# Substitutions in a minibinder directed at alanine–tRNA ligase

The target was an alanine–tRNA ligase from the Patescibacteria group, possibly a single domain of the enzyme, and the binder was a helical protein of 65 residues.

Target sequence: MAFKCFSFENNIIRVNGIEIFKIYETYGLTPEIAQEVMTGWGLRFDDETMKECREEMKKHQELSRSVATGMFKGGLADKGAETTKLHTATHLLHQALRMILGNHVSQKGSNITVERLRFDFSHPTKLTPEELKKVEDMVNVQIKKNLPVTVEEMDKDDAVKSGALGFFVQKYGSRVKVYSISHFSKEICGGPHIRFTGELGHFTIIKEESAASGIRRIYAHLQ

Starting binder sequence: HLTQRERIIRAFIMLLQLLKSFLLMEKQKALDSPDFKGKADRIAEIDQLIRDAERRMRGYRRQLQ

This is the structural model for those sequences.
């Protein structure tokens, strides 16, 4: 392992970008953070190293998607992929509710199983059938657009200034991940997401009910 | 439950352990090589890099409490 990660090149220790990707898989260390810190150690983590890492990330993402869709039918990977899809669908639902009902809508809780998402939010009254259909249709429009899902890591203050929504203020060190679904949704979130909304299939609201005074609950799934 | 920060710090400790292992192996290669100009300086440079890696590991370990 040590032989694969480092090499001397002209008396400077170079980092192997392919091997750094393997550390990313294990510990969640992004190439950008690794570059900043390892350069501070005096190692060469140059643009070529970064290119190697990003290309290896692309290969792994393509293999994981192929494996999830073709080789691991009904397995644990399929269950992880389904909950990941529902996590992204929750972000679409959250923004759609805000657009249809108003900016008073804020997340009060959520729960995801392989079968469905549950989303709790602030709203004073039961939703009408027309409101539910508008929300459902808006989510499905975003799915049909096959929008890209991207992530940026930034300081919490910068995320708030950029307009990102957030349910919990996380964490020590004030660095947060912000997931964007094109220009439709931007949220602080720690969980994994799909790359494109078209992967979600079809979004269906199962029911809407009271969770508590002033808090509504929506159950939904993907088909 | 490890936070993302704690996972990253543990990643850096592991990378420094790997760097130290690499440097020890490079030091052994230099020691085993026939004499060449600057051999003592080369070994001293590797030793300093090892000490730097060890110092950094101690710093990160303190951040994990």
């Amino acid at each position: 392992m040590a032989f694969k990660c480092f090499s001397f090149e002209n008396n400077i220790i170079r980092v192997n970008g392919i091997e750094i990707f393997k550390i990313y898989e294990t510990y969640g260390l992004t190439p950008e953070i690794a570059q900043e810190v390892m350069t501070g150690w005096g190692l060469r983590f140059d643009d070529e190293t970064m290119k190697e890492c990003r290309e290896e990330m692309k290969k792994h993402q393509e293999l994981s998607r192929s494996v999830a869709t073709g080789m691991f039918k009904g397995g644990l990977a399929d269950k992880g992929a389904e909950t990941t899809k529902l996590h992204t669908a929750t972000h679409l639902l959250h923004q759609a509710l805000r657009m249809i009902l108003g900016n008073h809508v804020s997340q009060k809780g959520s729960n995801i199983t392989v079968e469905r998402l549950r989303f709790d939010f602030s709203h004073p009254t039961k939703l009408t059938p027309e409101e539910l259909k508008k929300v459902e249709d808006m989510v499905n429009v975003q799915i049909k657009k096959n929008l890209p899902v991207t992530v940026e890591e930034m300081d919490k203050d910068d995320a708030v200034k950029s307009g990102a929504l957030g349910f919990f203020v996380q964490k020590y060190g004030s660095r947060v991940k912000v997931y964007s679904i094109s220009h439709f949704s931007k949220e602080i979130c720690g969980g994994p997401h799909i790359r494109f909304t078209g992967e979600l299939g079809h979004f269906t609201i199962i029911k809407e009910e009271s969770a508590a005074s002033g808090i509504r609950r929506i159950y939904a799934h993907l088909q | 439950h490890l936070t993302q920060r704690e996972r990253i710090i543990r990643a850096f400790i592991m990378l420094l352990q790997l760097l130290k292992s690499f440097l020890l192996m490079e030091k052994q290669k230099a020691l085993d090589s026939p004499d060449f100009k600057g051999k003592a300086d080369r070994i001293a440079e590797i030793d300093q890099l090892i000490r730097d890696a060890e110092r950094r590991m101690r710093g990160y370990r303190r951040q994990l409490q």

The site was largely hydrophobic. The binder's first helix ran from target Tyr27 and Leu29, past Ile23, Val37, Met38 and Trp41, to a strand surface bearing Phe6, Phe8 and Ile13. Its second helix also reached target Phe8 and Trp41. All structures and binding outcomes described here were computed, and none was measured experimentally. Each mutant was made from the best design so far and compared with it.

## Leu19→Arg and Met25→Glu

Binder Leu19 lay among target Phe6, Ile13 and Leu43, while binder Met25 rested on target Phe3. With arginine and glutamate in their respective places, predicted binding was greatly reduced. The mutant could not be placed reliably on the target. Burying a charge among hydrophobic side chains was a plausible cause, although neither substitution was tested alone.

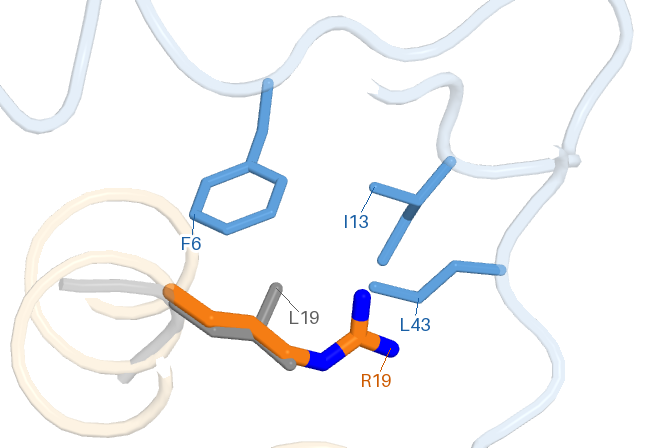
Leu19→Arg laid onto the earlier pose, with the old side chain in gray, the new one in orange and target Phe6, Ile13 and Leu43 in blue. In every panel, a dashed line is a polar contact in that particular model; the discussion ignores those that don't recur across predictions.

## Phe12→Pro and Arg42→His

Proline replaced binder Phe12, which contacted target Leu29, Val37 and Trp41, and histidine replaced binder Arg42, which touched target Phe8. The modelled interface deteriorated. In a shifted pose, Pro12 lost target Leu29 and His42 had no lasting partner, although binder Leu2 and Arg7 reached target Tyr27. Proline may have both removed aromatic packing and disturbed the helix.

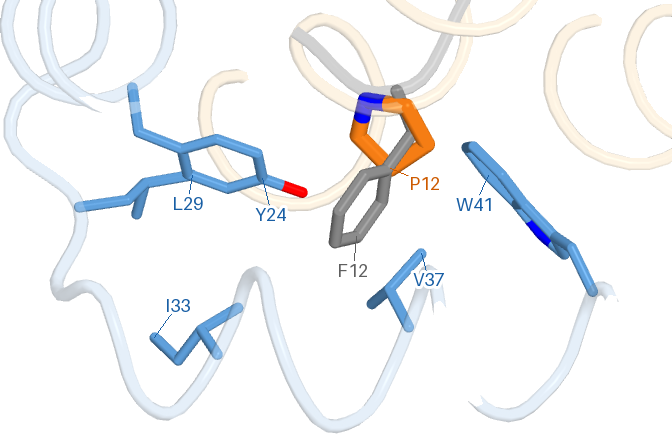
Phe12→Pro beside target Leu29, Val37 and Trp41.

## Leu19→Ala and Ile46→Leu

Binder Leu19, the partner of target Phe6, Ile13 and Leu43, was shortened to alanine, while binder Ile46, which had no stable target contact, became leucine. The pair was predicted to be tolerated, but was not retained. The binder adopted a different pose, with Ala19 against target Tyr27 and Leu46 still unengaged. The result therefore did not show that Leu19 was dispensable in the original arrangement.

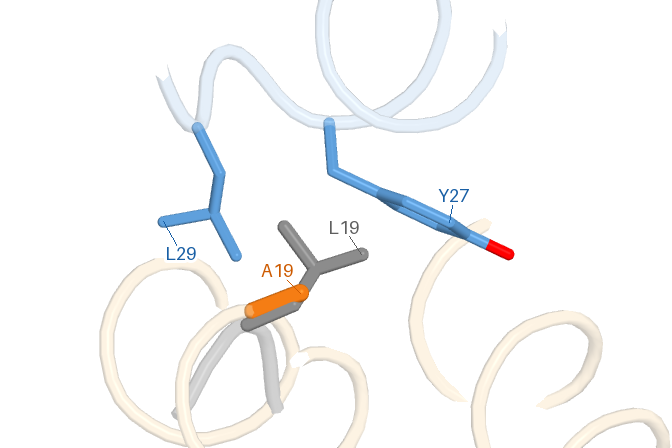
Leu19→Ala near target Tyr27 and Leu29, with the old binder laid onto the new pose.

## Arg10→Tyr and Met25→Phe

This mutant introduced tyrosine for binder Arg10, which lacked a steady partner, and phenylalanine for binder Met25, which lay on target Phe3. Predicted affinity was essentially unchanged, and neither substitution was kept. Tyr10 met target Tyr27, and Phe25 preserved the contact with target Phe3. Aromatic pairing at these ends of the site apparently added little.

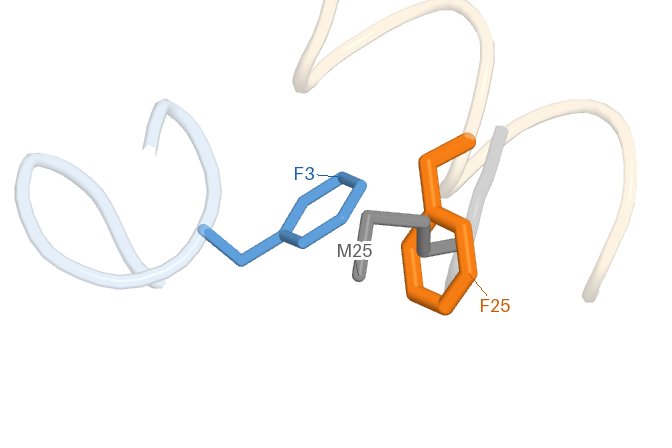
Met25→Phe beside target Phe3.

## Leu16→Trp

Binder Leu16, which leaned against target Trp41, was enlarged to tryptophan. This substitution was predicted to be damaging. The new ring still touched target Trp41, so the contacts alone did not explain the loss; a bulky, rigid indole may have fitted less comfortably than leucine.

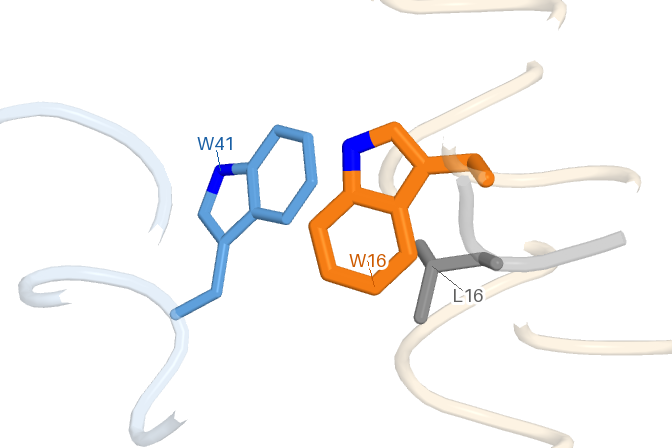
Leu16→Trp beside target Trp41.

## Leu15→Val and Leu16→Tyr

Binder Leu15 sat between target Ile23, Met38 and Trp41, sharing the last with binder Leu16. When the two became valine and tyrosine, respectively, predicted affinity decreased sharply. No dependable pose emerged. Valine's β-branch is poorly suited to helices, and tyrosine may have repeated the difficulty of an aromatic ring at position 16, but their effects could not be separated.

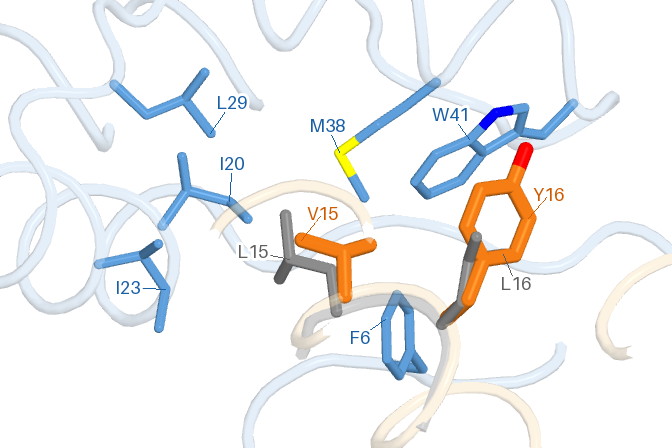
Leu15→Val and Leu16→Tyr laid onto the earlier pose, near target Ile23, Met38 and Trp41.

## Leu15→Lys and Arg56→Lys

Lysine replaced both binder Leu15, which contacted target Ile23, Met38 and Trp41, and binder Arg56, which lay against the same tryptophan. The modelled interface deteriorated severely. As the pose shifted, Lys15 formed a salt bridge with target Glu19 but lost target Met38, and binder Phe22 left target Ile13. Lys56 stayed on target Trp41. The ion pair probably could not repay the cost of placing a charge in nonpolar surroundings.

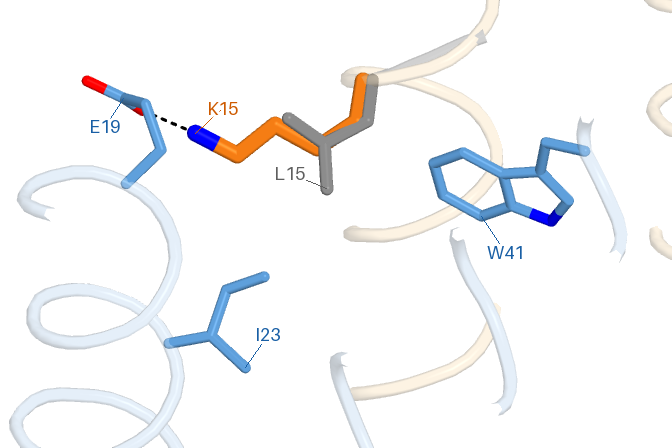
Leu15→Lys with target Glu19, Ile23 and Trp41, the old binder overlaid on the new pose.

## Phe12→Met and Leu15→Ala

Binder Phe12, on target Leu29, Val37 and Trp41, became methionine, and binder Leu15, on target Ile23, Met38 and Trp41, became alanine. Predicted binding was about the same, so the starting design stood. Met12 kept the phenylalanine's partners, whereas Ala15 reached only target Trp41. A shift in pose, perhaps aided by the flexible methionine, may have compensated for the smaller side chain.

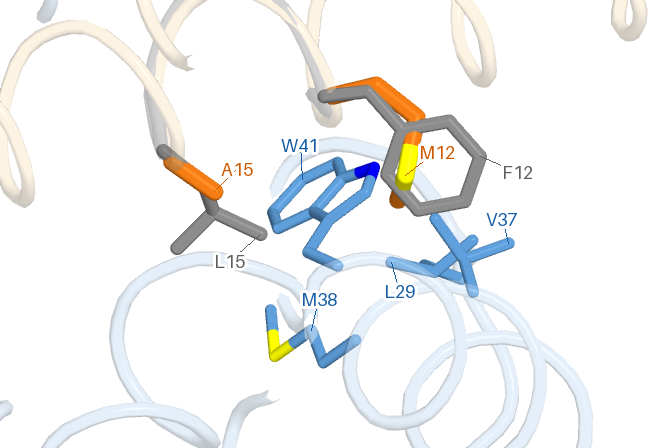
Leu15→Ala and Phe12→Met near target Leu29, Val37, Met38 and Trp41, the old binder overlaid on the new pose.

## Ala11→Tyr and Phe22→Tyr

Tyrosines replaced binder Ala11, which faced target Tyr27 and Leu29, and binder Phe22, which covered target Phe6, Ser7, Phe8 and Ile13. Predicted affinity decreased. The binder shifted, and Tyr11 exchanged target Leu29 for Ile23. Tyr22 hydrogen-bonded to the backbone of target Phe8 but lost target Ile13, while binder Tyr60 gained a hydrogen bond to target Trp41. Disturbed packing at either substituted position may have outweighed these polar gains.

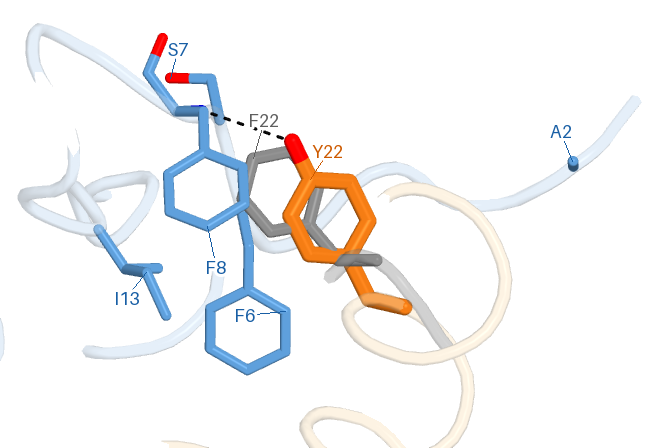
Phe22→Tyr beside target Phe6, Ser7, Phe8 and Ile13.

## Leu18→Gly and Glu45→Gln

Binder Leu18, which only grazed target Ala2, Cys5 and Phe6, became glycine, and binder Glu45, without a consistent partner, became glutamine. The modelled interface improved, and both substitutions were carried forward. Gly18 lay loosely near target Ala2, Phe3 and Phe6, and Gln45 brushed target Asn11. The pose shifted, and binder Met14 gained contact with target Ala2. Removing the leucine may have let the helix settle more favorably, though loss of the glutamate's charge could also have contributed.

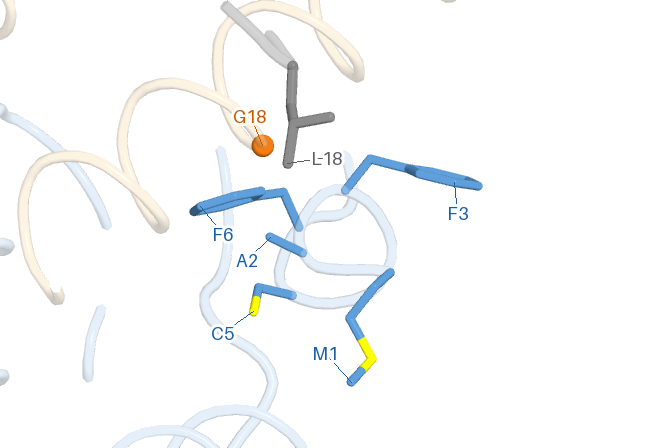
Leu18→Gly near target Ala2, Phe3, Cys5 and Phe6.

## Met14→His

In the best design so far, binder Met14 touched target Ala2 and Ile23. Its replacement by histidine was predicted to be advantageous, and this mutant became the best design so far. His14 retained target Ala2 and contacted Tyr27 in place of Ile23. A compact, polar ring probably suited the space beside the target tyrosine better than a flexible thioether did.

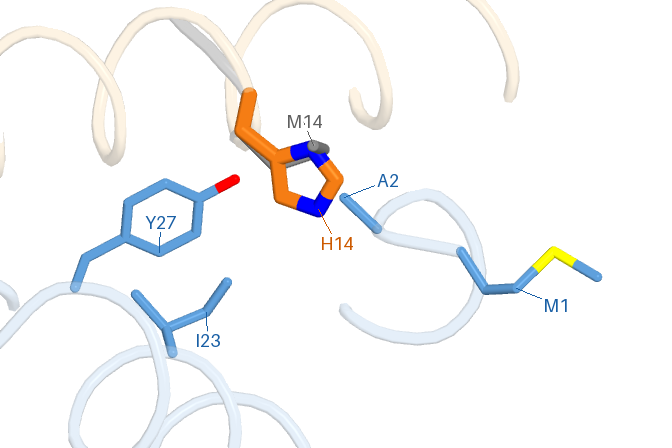
Met14→His with target Ala2, Ile23 and Tyr27, the old binder overlaid on the new pose.

## Arg10→Tyr and Ala11→Thr

Binder Arg10, which by now rested on target Tyr27, became tyrosine, and binder Ala11, against target Tyr27 and Leu29, became threonine. Predicted binding was strongly reduced. Tyr10 found no stable partner, and Thr11 kept the alanine's contacts. Binder Ile8 lost target Leu29, although His14 gained a hydrogen bond to target Tyr27. Since Tyr10 had been tolerated earlier, albeit in another background, crowding by the β-branched threonine seemed the likelier cause.

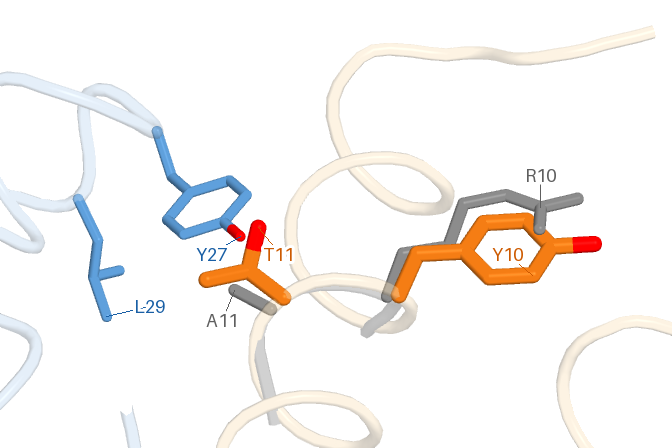
Ala11→Thr and Arg10→Tyr near target Tyr27 and Leu29, the old binder overlaid on the new pose.

## Leu49→Glu

Leu49, on the binder's second helix, made only glancing contact with target Ile13. Changing it to glutamate left predicted affinity much as before, and leucine was kept. Glu49 touched the same residue just as lightly, so its charge could presumably remain solvated.

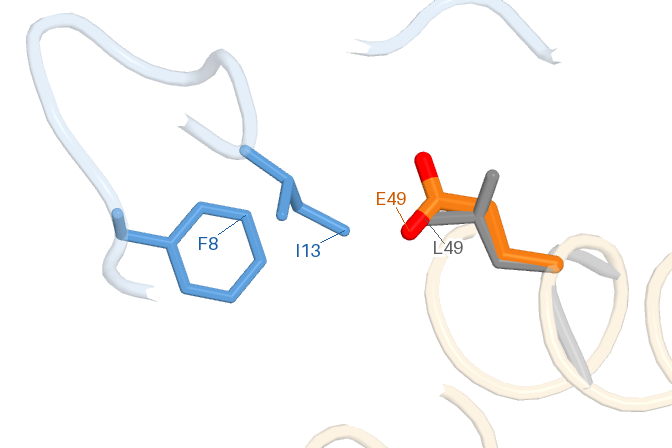
Leu49→Glu near target Phe8 and Ile13, the old binder overlaid on the new pose.

## Leu15→Met

Methionine replaced binder Leu15 amid target Ile23, Met38 and Trp41. The substitution was predicted to be highly damaging. Met15 kept those partners and added target Phe6, while binder His14 moved from target Ala2 to Ile23. The contacts did not readily explain so large a loss. Because alanine had been tolerated here alongside Phe12→Met, an ill-fitting shape seemed more plausible than a strict need for leucine.

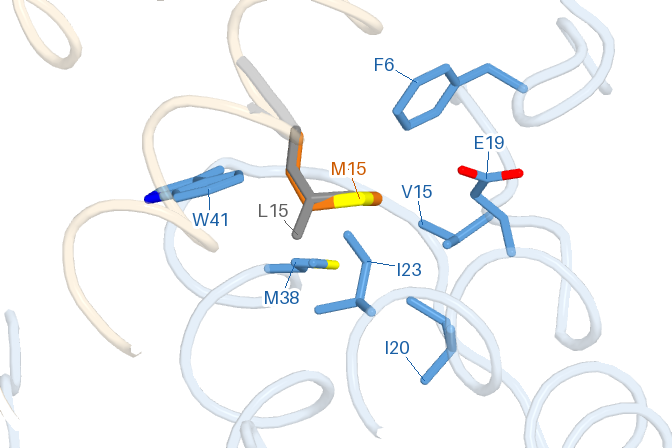
Leu15→Met among target Phe6, Ile23, Met38 and Trp41, the old binder overlaid on the new pose.

## Arg10→Glu

The charge of binder Arg10, which lay against target Tyr27, was reversed with glutamate. Predicted binding was effectively unchanged, and the substitution was not adopted. Glu10 also rested on the tyrosine, suggesting that this contact depended little on charge.

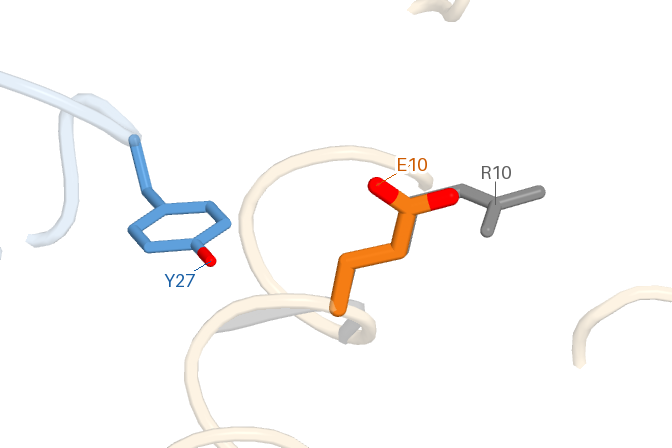
Arg10→Glu beside target Tyr27, the old binder overlaid on the new pose.

## Arg10→Gln

Binder Arg10, still on target Tyr27, was next exchanged for neutral glutamine. The modelled interface neither improved nor deteriorated appreciably, and arginine remained. Gln10 maintained the contact, perhaps through the methylene groups that it shares with arginine and glutamate.

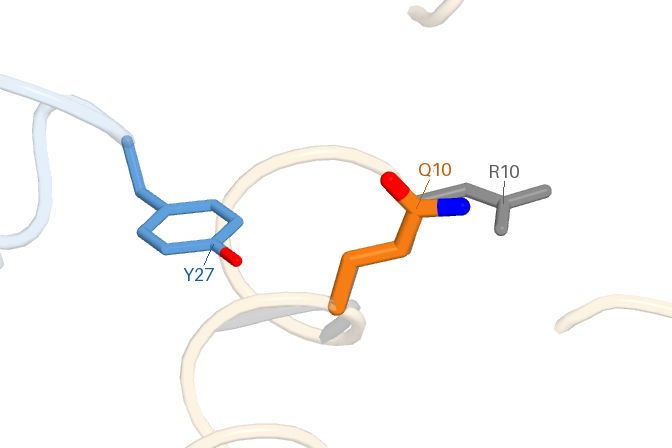
Arg10→Gln beside target Tyr27, the old binder overlaid on the new pose.

## Ile8→Gln and Phe22→Trp

Glutamine replaced binder Ile8, which touched target Leu29, and tryptophan replaced binder Phe22, which spanned target Phe3, Phe6, Ser7, Phe8 and Ile13. A large decrease in predicted affinity followed. Gln8 stayed on target Leu29, while Trp22 hydrogen-bonded to the backbone of target Phe6 but lost Phe3. Binder His14 left target Ala2, reached Ile23 and hydrogen-bonded to Tyr27. The larger ring may have strained the fit, although the added polarity at position 8 could also have been responsible.

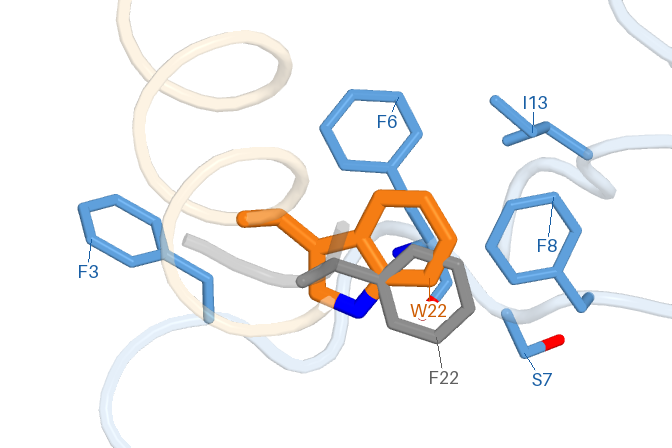
Phe22→Trp beside target Phe3, Phe6, Ser7, Phe8 and Ile13.

## The resulting design and the preferences of the site

The best design overall combined Met14→His, Leu18→Gly and Glu45→Gln. Its interface was modelled with confidence, and predicted binding was greatly improved over the start.

Final binder sequence: HLTQRERIIRAFIHLLQGLKSFLLMEKQKALDSPDFKGKADRIAQIDQLIRDAERRMRGYRRQLQ

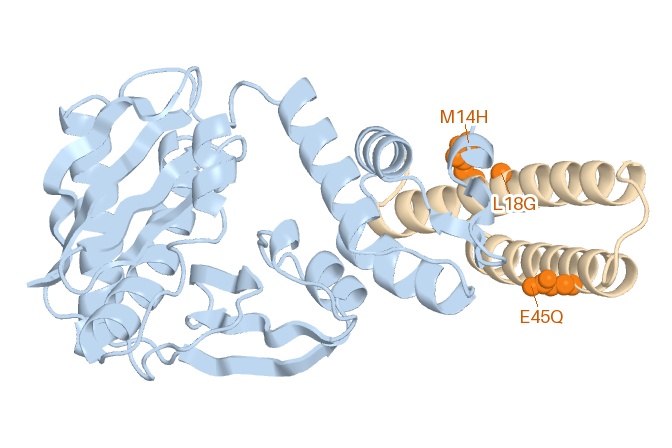
The final complex, with the target in pale blue, the binder in pale orange and side chains differing from the start as orange spheres.

The predictions favored a hydrophobic face on the first helix. Binder Phe12, Leu15 and Leu16 gathered around target Trp41, while binder Leu19 and Phe22 covered the strand surface around target Phe6 and Ile13. From the second helix, binder Arg56 lay against target Trp41 and binder Arg42 hydrogen-bonded to target Asn11.

Near target Tyr27, the favored binder residues were a small alanine at position 11 and histidine at 14, the only gain isolated to a single substitution. Glycine at 18 and glutamine at 45 were favored as a pair. Leucine remained the safest choice at 15, 16 and 19, as did phenylalanine at 12 and 22, whereas positions 10 and 49 accepted changes of charge.

The predictions argued against methionine at binder position 15 and tryptophan at 16. Less directly, paired substitutions cautioned against positive charge at 15 or 19, valine at 15, tyrosine at 16, proline at 12 and larger residues at 11 or 22. New hydrogen bonds or a salt bridge appeared in several mutants with reduced predicted binding, suggesting that this site rewarded a close steric fit more than added polar contacts.